The binder covers a surface of a Bacteroides leucine-rich repeat domain-containing protein that is built mostly from loops, with a few strand residues alongside. Aromatic and aliphatic side chains lie among polar and charged ones, offering both nonpolar packing and hydrogen bonds. The binder is an antibody Fv, and residues are numbered sequentially along each chain rather than by an antibody convention.

The target sequence is: METIVDKHGVEYDIKQKVLIKASPELREEYIIHQNTEIIHPFAFMDCKKIESIVLPDKLQYIGTGSFLGCSALKHIDIPDSVLQISSNTFSGCI

The starting Fv is: VH: QVQLQESGPGLVAPSQSLSITCTVSGFSLSVYGINWVRQPPGKGLEWLGMILSRDYTMYNSALKSRLSISKDNSKSQVFLKMNSLHTDDTARYYCAREERAILDYWGQGTTLTVSS VL: DIVLTQSPASLSASVGETVTITCRASGNLFSMLAWYQQKQGKSPQLLVYYADSLADGVPSRFSGSGSGTQYSLKINSLQPEDFGSYYCQHYYQMPFTFGGGTKLEIK

Predicted complex (target, then binder):
């Protein structure tokens, strides 16, 4: 598996177009890489400082528990490209 | 060195309750989750449920009414509790460390026999 | 629930052969699939995650592939220590079900 970590500590698999894991220190606004099609299960789990996440237009799947415990999250717009949102995706969000 | 060890009662009568303890070392339960998986004799693996690093629990829907998973971070222990046991619950029970939903380290498992 | 169907259920092969085990899902897994090896009398061990990524310490003769509903585990140049059972598991949605397993026997 070939992964990269961006300057905000967010890990991606570019080949598979997956956001694998975000840093729990992520804060304010994060813009997900535009080619991302999949958000991995638990990817943003307990990112308690993130307030806004911008989802890309190519996103197809939001994994189980992806935003679990994102207690500061104010906005998330689900693009029409999303085919399925897994259970417990937003548990613990405000 | 990451280690997980299950301990349980071995033999329990039907209709009784089960408690299995997973004791971990080499990592923190505040960082990693634990999944429970069982394997009846001669059969495949069945996922039972999980407890995540921040105490969120999730269960196999077929068993949810009978299962409870809890933990004590200070003791490095995770507990699987199951009530209303039947003979079909006879299996080897494993705990496994979870990172990003993937089970990278497993305990040796402990055998539960449910018999009169 | 997502059902994972493994085939074959059992397989015999000689040392040095290449074998392929398949896992078919009842719905798209988006590559949220892992493979586990269970040697007789032992705990399962992670081989592959995210469909095609080898876990640390896994020999390069193992490889995973697939996407959507069709996934495969390939073992090149089969070794005697590869005897045992192989399970796929998805982690796409609850419950995180396992396939029924494939028993690999060395001739």
């Amino acid at each position: 598996m070939e992964t990269i970590v961006d300057k905000h500590g967010v890990e991606y698999d570019i080949k598979q177009k997956v956001l694998i894991k975000a840093s729990p220190e992520l804060r304010e606004e994060y813009i997900i890489h535009q080619n991302t099609e999949i958000i991995h299960p638990f990817a943003f789990m307990d990112c308690k400082k993130i307030e806004s996440i911008v989802l890309p237009d190519k996103l197809q799947y939001i994994g189980t528990g992806s935003f679990l415990g994102c207690s500061a999250l104010k906005h998330i717009d689900i693009p029409d490209s999303v085919l399925q949102i897994s259970s417990n995706t937003f548990s613990g969000c405000i | 060195q990451v280690q997980l060890q299950e301990s349980g009662p071995g033999l329990v009568a039907p209709s009784q309750s089960l408690s299995i303890t997973c004791t971990v070392s080499g990592f923190s339960l505040s960082v990693y989750g634990i999944n429970w998986v069982r394997q009846p004799p001669g059969k495949g693996l069945e996922w039972l449920g999980m407890i995540l690093s921040r105490d969120y629990t999730m269960y196999n829907s077929a068993l949810k009414s009978r299962l409870s998973i809890s933990k004590d971070n200070s003791k490095s222990q995770v507990f699987l509790k199951m009530n209303s046991l039947h003979t079909d619950d006879t299996a080897r029970y494993y705990c496994a460390r979870e990172e990003r939903a993937i089970l990278d380290y497993w305990g040796q498992g402990t055998t539960l026999t449910v018999s009169s | 629930d997502i059902v994972l169907t493994q085939s074959p259920a059992s397989l015999s092969a000689s040392v040095g052969e290449t074998v392929t085990i398949t896992c078919r899902a009842s719905g798209n897994l988006f590559s949220m699939l892992a493979w586990y090896q269970q040697k007789q009398g032992k705990s399962p061990q992670l081989l592959v995650y995210y469909a095609d990524s080898l876990a640390d310490g896994v020999p390069s003769r193992f490889s995973g592939s697939g996407s959507g509903t069709q996934y495969s585990l390939k073992i090149n140049s089969l070794q005697p220590e590869d005897f045992g059972s192989y399970y796929c598991q998805h982690y796409y949605q609850m419950p995180f079900t396992f396939g029924g397993g494939t028993k690999l026997e060395i001739k």

All structures and binding outcomes described here come from a predictive model, and none has been measured. Each design is made from, and compared with, the baseline, meaning the best design up to that point.

The first design carries heavy-chain R54G, and predicted affinity increases. In CDR-H2, R54 packs against the target's D46 and forms a salt bridge with it, whereas glycine only grazes that residue. Light-chain Y50 and Y91 also lose their packing on the target's H40. These losses do not explain the gain, although an exposed salt bridge may contribute little, and glycine may let the loop settle more comfortably. The edit enters the baseline.

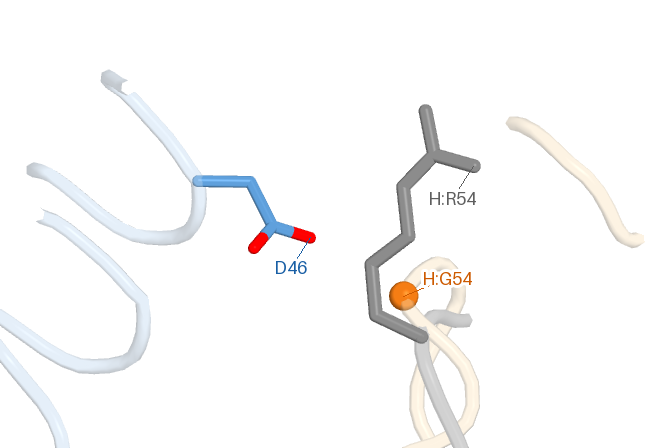
Heavy-chain R54G beside the target's D46, with the old side chain in gray, the new one in orange and target residues in blue. The close-ups each come from a single predicted structure, whose polar contacts are dashed; the text counts only contacts that most of the models share.

With light-chain Y92E, computed binding goes up. The CDR-L3 tyrosine packs on the target's Y61 and Q84, hydrogen-bonds to Q84, and makes backbone hydrogen bonds with Y61 and S86. Glutamate gives up the packing on Q84 but keeps the rest, adding a side-chain bond to S86 and a backbone bond with T64. Nearby, light-chain M94 gains contacts with the target's T64 and S87. A carboxylate seems well suited to this cluster of amide and hydroxyl groups, and the edit is carried forward.

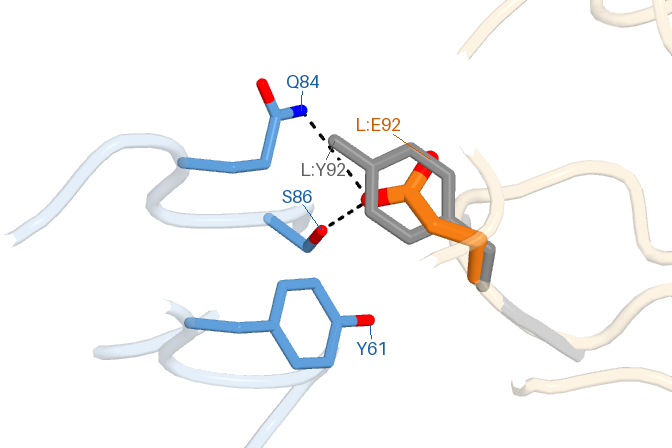
Light-chain Y92E with the target's Y61, Q84 and S86.

Heavy-chain L52E/G54F/R100S/I102S makes the modelled interaction much weaker. In the baseline, heavy-chain L52 rests on the target's F42 and M45, and R100 on its I20 and K21, while G54 and I102 make little or no contact. The edited Fv cannot be placed reliably on the target. Putting a charge against nonpolar residues is a plausible cause, but the four edits cannot be separated.

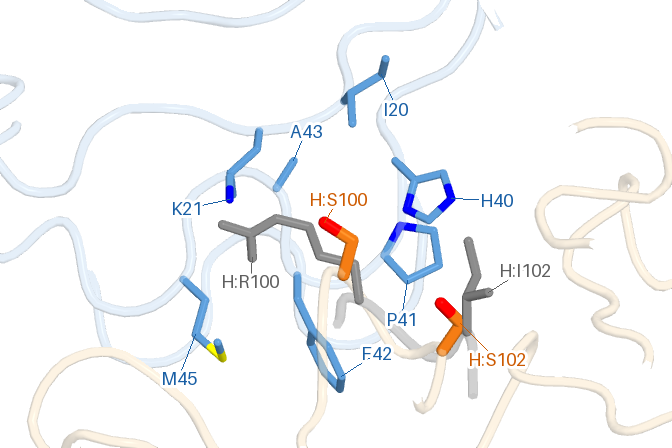
The heavy-chain R100S/I102S edits, with target residues including I20, K21, H40 and F42.

Light-chain F96N sharply decreases predicted affinity. The CDR-L3 phenylalanine lies against the target's F42 and T64, and with asparagine in its place the model finds no dependable binding arrangement. A small polar amide is probably a poor substitute for a broad ring against the target's own phenylalanine.

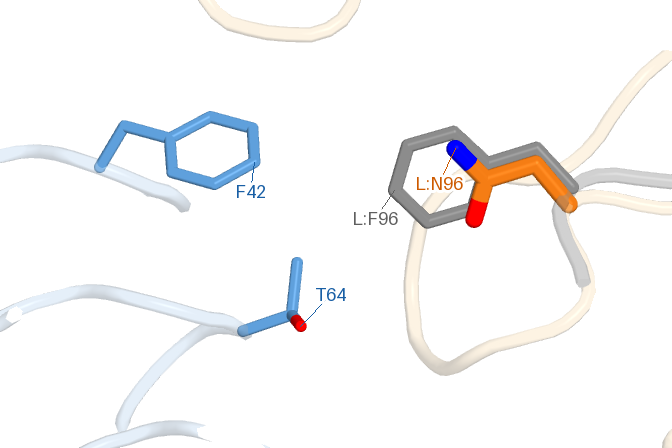
Light-chain F96N near the target's F42 and T64.

Light-chain S53L is expected to hurt considerably. Serine, in CDR-L2, scarcely reaches the target's M1, while leucine packs against it. In CDR-L3, however, light-chain E92 loses its backbone bond with the target's T64, and M94 loses its packing on T64 and its backbone bond with S87. The added bulk may shift the Fv, buying one peripheral contact at the cost of several elsewhere.

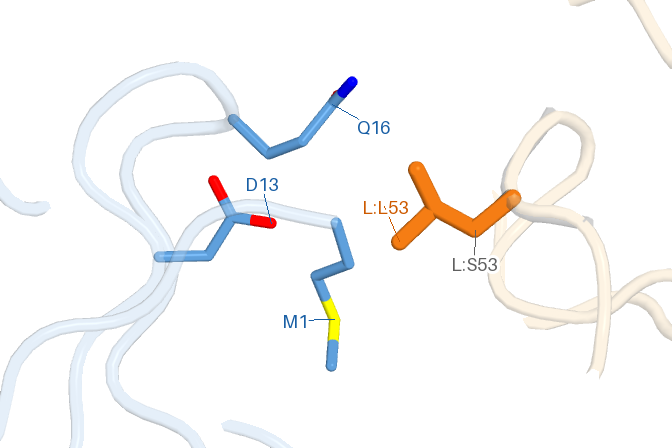
Light-chain S53L with the target's M1, D13 and Q16.

For light-chain F96S, computed binding falls steeply. Serine makes no lasting contact where the ring touched the target's F42 and T64. Light-chain M94 picks up F42 but stops packing on the target's S87, and light-chain E92 loses its backbone bond with T64. The neighbouring methionine apparently cannot make up for the missing ring.

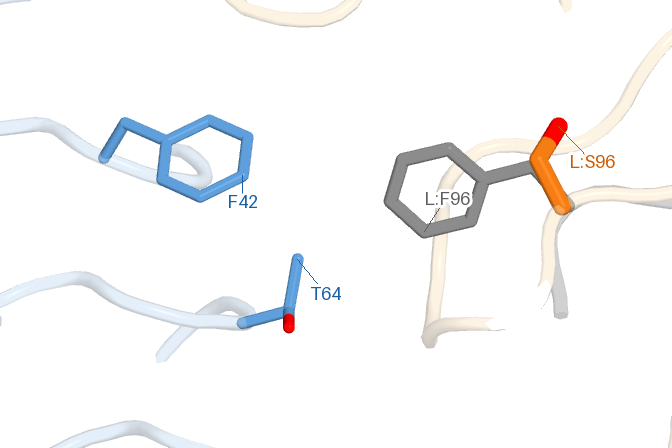
Light-chain F96S beside the target's F42 and T64.

The modelled interaction also gets much weaker with light-chain F96I. Isoleucine is nonpolar, yet it holds neither F42 nor T64 of the target. Light-chain M94 again moves onto F42, while heavy-chain M50 leaves it, and both light-chain E92 and M94 lose contacts with T64. Hydrophobicity alone seems insufficient here, which points to the reach and flat face of an aromatic ring.

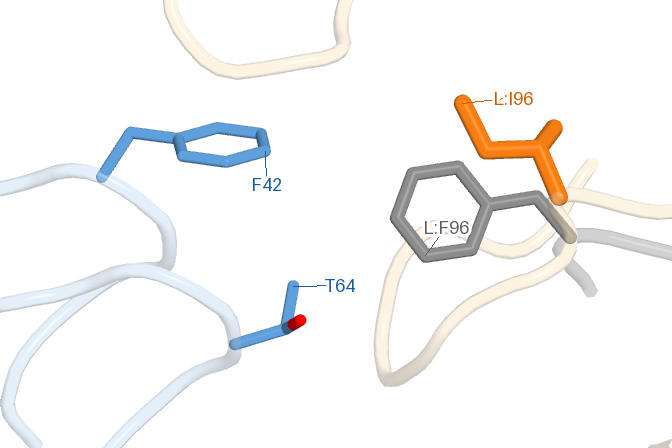
Light-chain F96I and the target residues F42 and T64.

Heavy-chain L52S brings a large decrease in predicted affinity. Leucine spans the target's F42 and M45, but serine retains only M45. New contacts appear, including heavy-chain G54 with the target's D46 and heavy-chain E98 with its F42. Meanwhile, heavy-chain Y56 loses a hydrogen bond to D46, and light-chain E92 loses its backbone bonds with the target's Y61 and T64. A sizeable nonpolar side chain here probably helps seat the whole Fv.

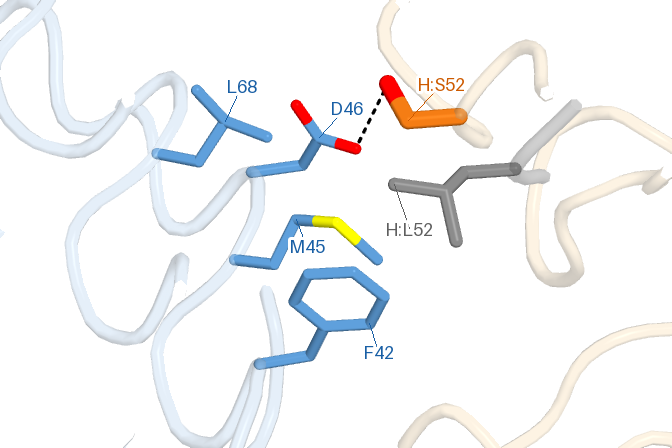
Heavy-chain L52S with the target's F42, M45, D46 and L68.

Heavy-chain Y56E leaves computed binding essentially unchanged. This CDR-H2 tyrosine packs on the target's M45, D46 and L68 and hydrogen-bonds to D46. Glutamate keeps only the L68 packing and puts a negative charge near D46, though light-chain E92 gains a hydrogen bond to the target's Y61. The position appears more forgiving than its contacts suggest. With no advantage to the edit, the baseline keeps tyrosine.

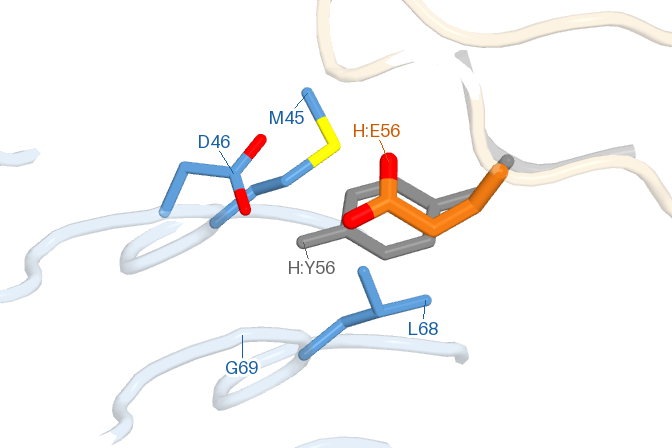
Heavy-chain Y56E near the target's M45, D46, L68 and G69.

Light-chain M94L is expected to help. Methionine packs on the target's T64 and S87 and makes a backbone hydrogen bond with S87. Leucine preserves both S87 contacts, without steady packing on T64 in this model, and heavy-chain R100 comes close to the like-charged K21 of the target. The contacts give no clear reason for the gain, though a less flexible side chain may steady CDR-L3. The baseline takes on this edit.

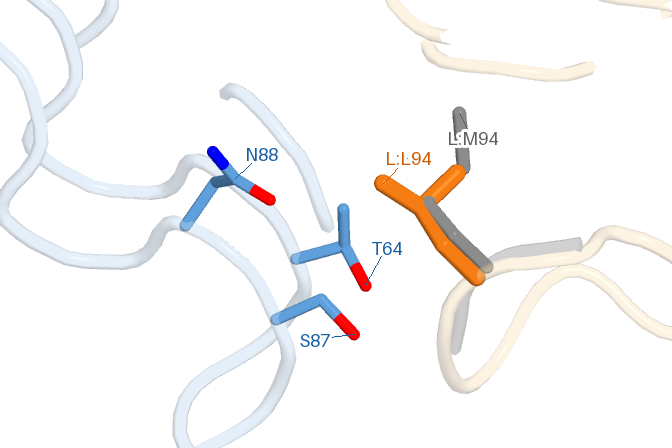
Light-chain M94L with the target's T64, S87 and N88.

With light-chain F30W, predicted affinity stays about the same. The CDR-L1 phenylalanine packs on the target's Y61, L83 and Q84. Tryptophan keeps these, extends to Q60 and adds a hydrogen bond to Q84, as its indole NH allows. The site evidently has room for either ring, but the extra contacts bring no clear benefit, and the baseline is unchanged.

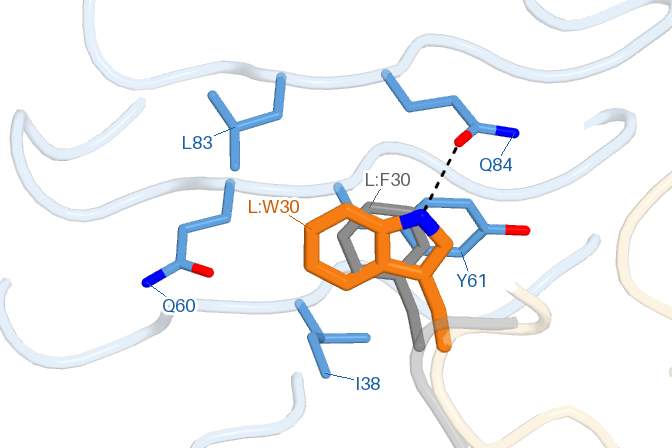
Light-chain F30W among the target's I38, Q60, Y61, L83 and Q84.

Combining heavy-chain I102T with light-chain F30W/S31K/M32L makes the modelled interaction stronger. In the light chain, W30 makes the contacts just described and also reaches the target's I38. K31 hydrogen-bonds to the target's Q16, where serine had no stable partner, and L32 keeps methionine's packing on the target's P41 and Y61 but not H40. Heavy-chain position 102 has no steady contact before or after.

Elsewhere, heavy-chain R100 leaves the target's K21 and forms a salt bridge with its E11, and light-chain S53 hydrogen-bonds to the backbone of the target's M1. Since F30W alone is neutral, the gain presumably needs at least one of the other edits, but none can be singled out. All four join the baseline.

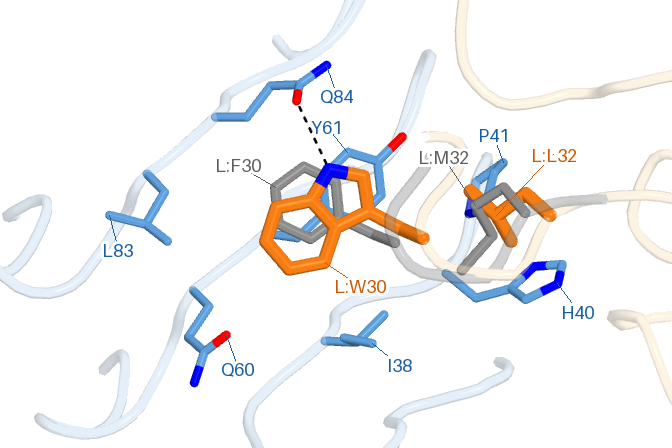
The light-chain F30W/M32L edits, with target residues including I38, H40, P41, Y61 and Q84.

Computed binding goes down with light-chain L32I. Both isomers pack on the target's P41 and Y61. Several other binder residues gain contacts around the target's H40, P41 and F42, while light-chain L94 loses the packing on T64 that it has in the current baseline. The contacts leave the decline largely unexplained. Branching next to the backbone may fit less well here than the shape of leucine or methionine.

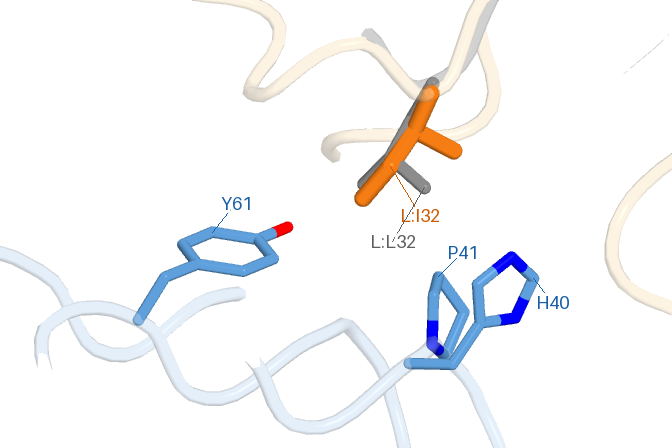
Light-chain L32I beside the target's H40, P41 and Y61.

Heavy-chain R100L decreases predicted affinity. The CDR-H3 arginine both packs on the target's I20 and pairs with its E11. Leucine preserves the packing but cannot form the salt bridge, and light-chain L94 also stops packing on the target's S87. Arginine probably suits this spot because it offers a nonpolar stem and a charged tip together.

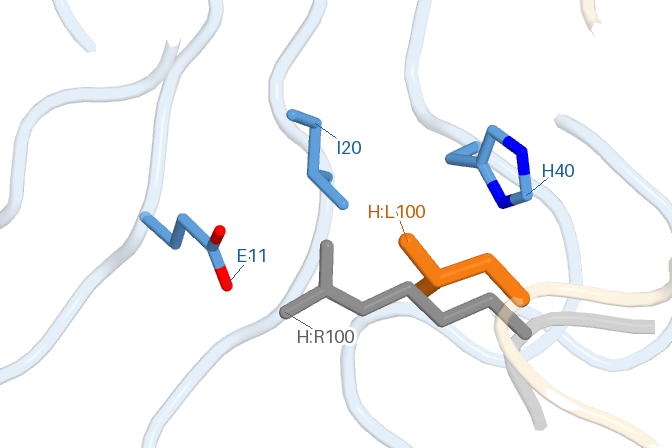
Heavy-chain R100L with the target's E11, I20 and H40.

Heavy-chain E99F/R100L together with light-chain A55L/F96W has little net effect on computed binding. Heavy-chain L100 again keeps the target's I20 and loses E11, while heavy-chain position 99 and light-chain position 55 make no regular contact with either side chain. Light-chain W96 packs on the target's F42 and T64 just as phenylalanine does, consistent with a preference for an aromatic ring. Something in the combination seems to offset the cost of R100L, but its source is unresolved. None of these edits is kept.

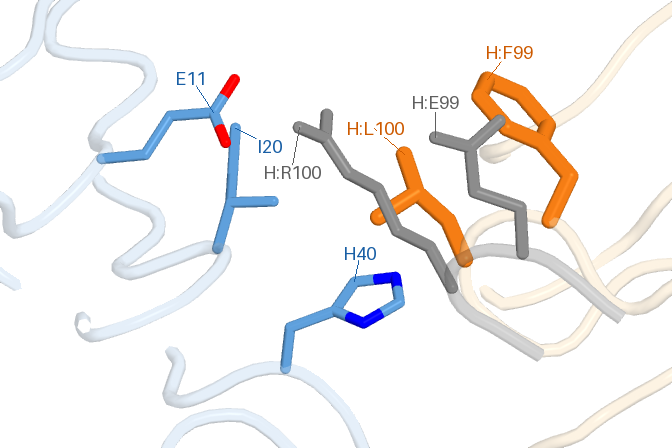
The heavy-chain E99F/R100L edits near the target's E11, I20 and H40.

Light-chain E92Y, which restores the starting residue, makes the modelled interaction far weaker. Glutamate hydrogen-bonds to the target's Y61, Q84 and S86 and makes backbone bonds with Y61, T64 and S86. Tyrosine packs on Y61 and Q84, but of those bonds it retains only the one to Q84 and the backbone bond with Y61. Light-chain W30 loses its own bond to Q84, and new CDR-L2 contacts with the target's H40 and Q16 do not compensate. Glutamate is thus preferred in two backgrounds, probably for the polar network it supports.

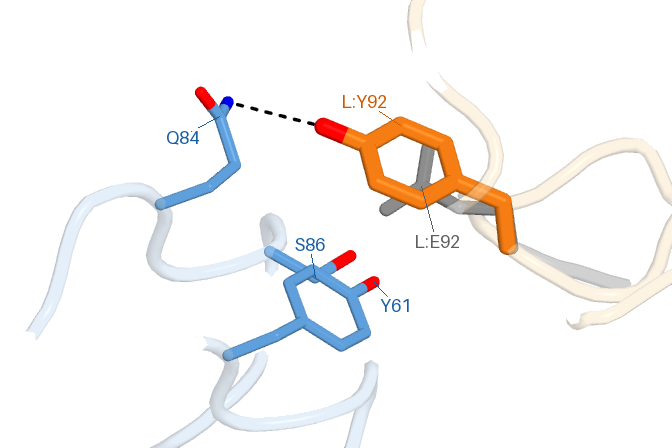
Light-chain E92Y against the target's Y61, Q84 and S86.

Heavy-chain E98D/R100L with light-chain D52P/L94R is expected to hurt badly. In the heavy chain, D98 loses glutamate's faint contact with the target's F42, and L100 packs on the target's I20 and K21 without the E11 salt bridge. In the light chain, position 52 still only brushes the target's Q16, while R94 exchanges leucine's contacts with T64 and S87 for a hydrogen bond to the target's N88. Light-chain K31, S53 and F96 each lose a contact too. R100L is unfavorable alone, but the larger drop cannot be assigned to any one edit.

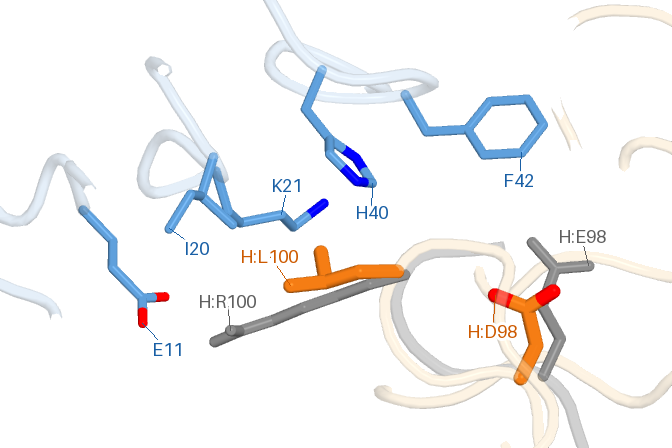
The heavy-chain E98D/R100L edits, with the target's E11, I20, K21, H40 and F42.

The best design overall carries heavy-chain R54G/I102T and light-chain F30W/S31K/M32L/Y92E/M94L. Its predicted affinity is far higher than that of the starting Fv, and its interface is modelled with confidence.

Its sequence is: VH: QVQLQESGPGLVAPSQSLSITCTVSGFSLSVYGINWVRQPPGKGLEWLGMILSGDYTMYNSALKSRLSISKDNSKSQVFLKMNSLHTDDTARYYCAREERATLDYWGQGTTLTVSS VL: DIVLTQSPASLSASVGETVTITCRASGNLWKLLAWYQQKQGKSPQLLVYYADSLADGVPSRFSGSGSGTQYSLKINSLQPEDFGSYYCQHYEQLPFTFGGGTKLEIK

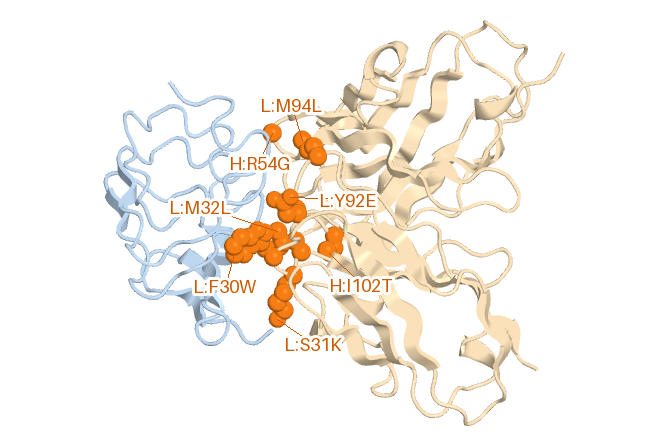
The whole final complex, with the target in pale blue, the binder in pale orange and the side chains that differ from the start as orange spheres.

The predictions favor a binder that covers the target's F42 from both chains, with an aromatic ring at light-chain 96 that also reaches T64 and a leucine at heavy-chain 52 that also reaches M45. At the target's Y61, Q84 and S86, they favor glutamate at light-chain 92, supported by leucine at light-chain 94 against S87. Around the target's Y61, either phenylalanine or tryptophan serves at light-chain 30, and leucine is preferred to isoleucine at light-chain 32. Arginine at heavy-chain 100 suits the target's E11 and I20, whereas the target's D46 appears to need no charged partner, with glycine preferred to arginine at heavy-chain 54.

The predictions disfavor small or non-aromatic side chains at light-chain 96, a small polar residue at heavy-chain 52, tyrosine at light-chain 92, and leucine's bulk at light-chain 53 beside the target's M1. Added contacts at the edge of the site are not expected to help when they come at the expense of the packing on the target's F42 or the hydrogen bonds made by CDR-L3.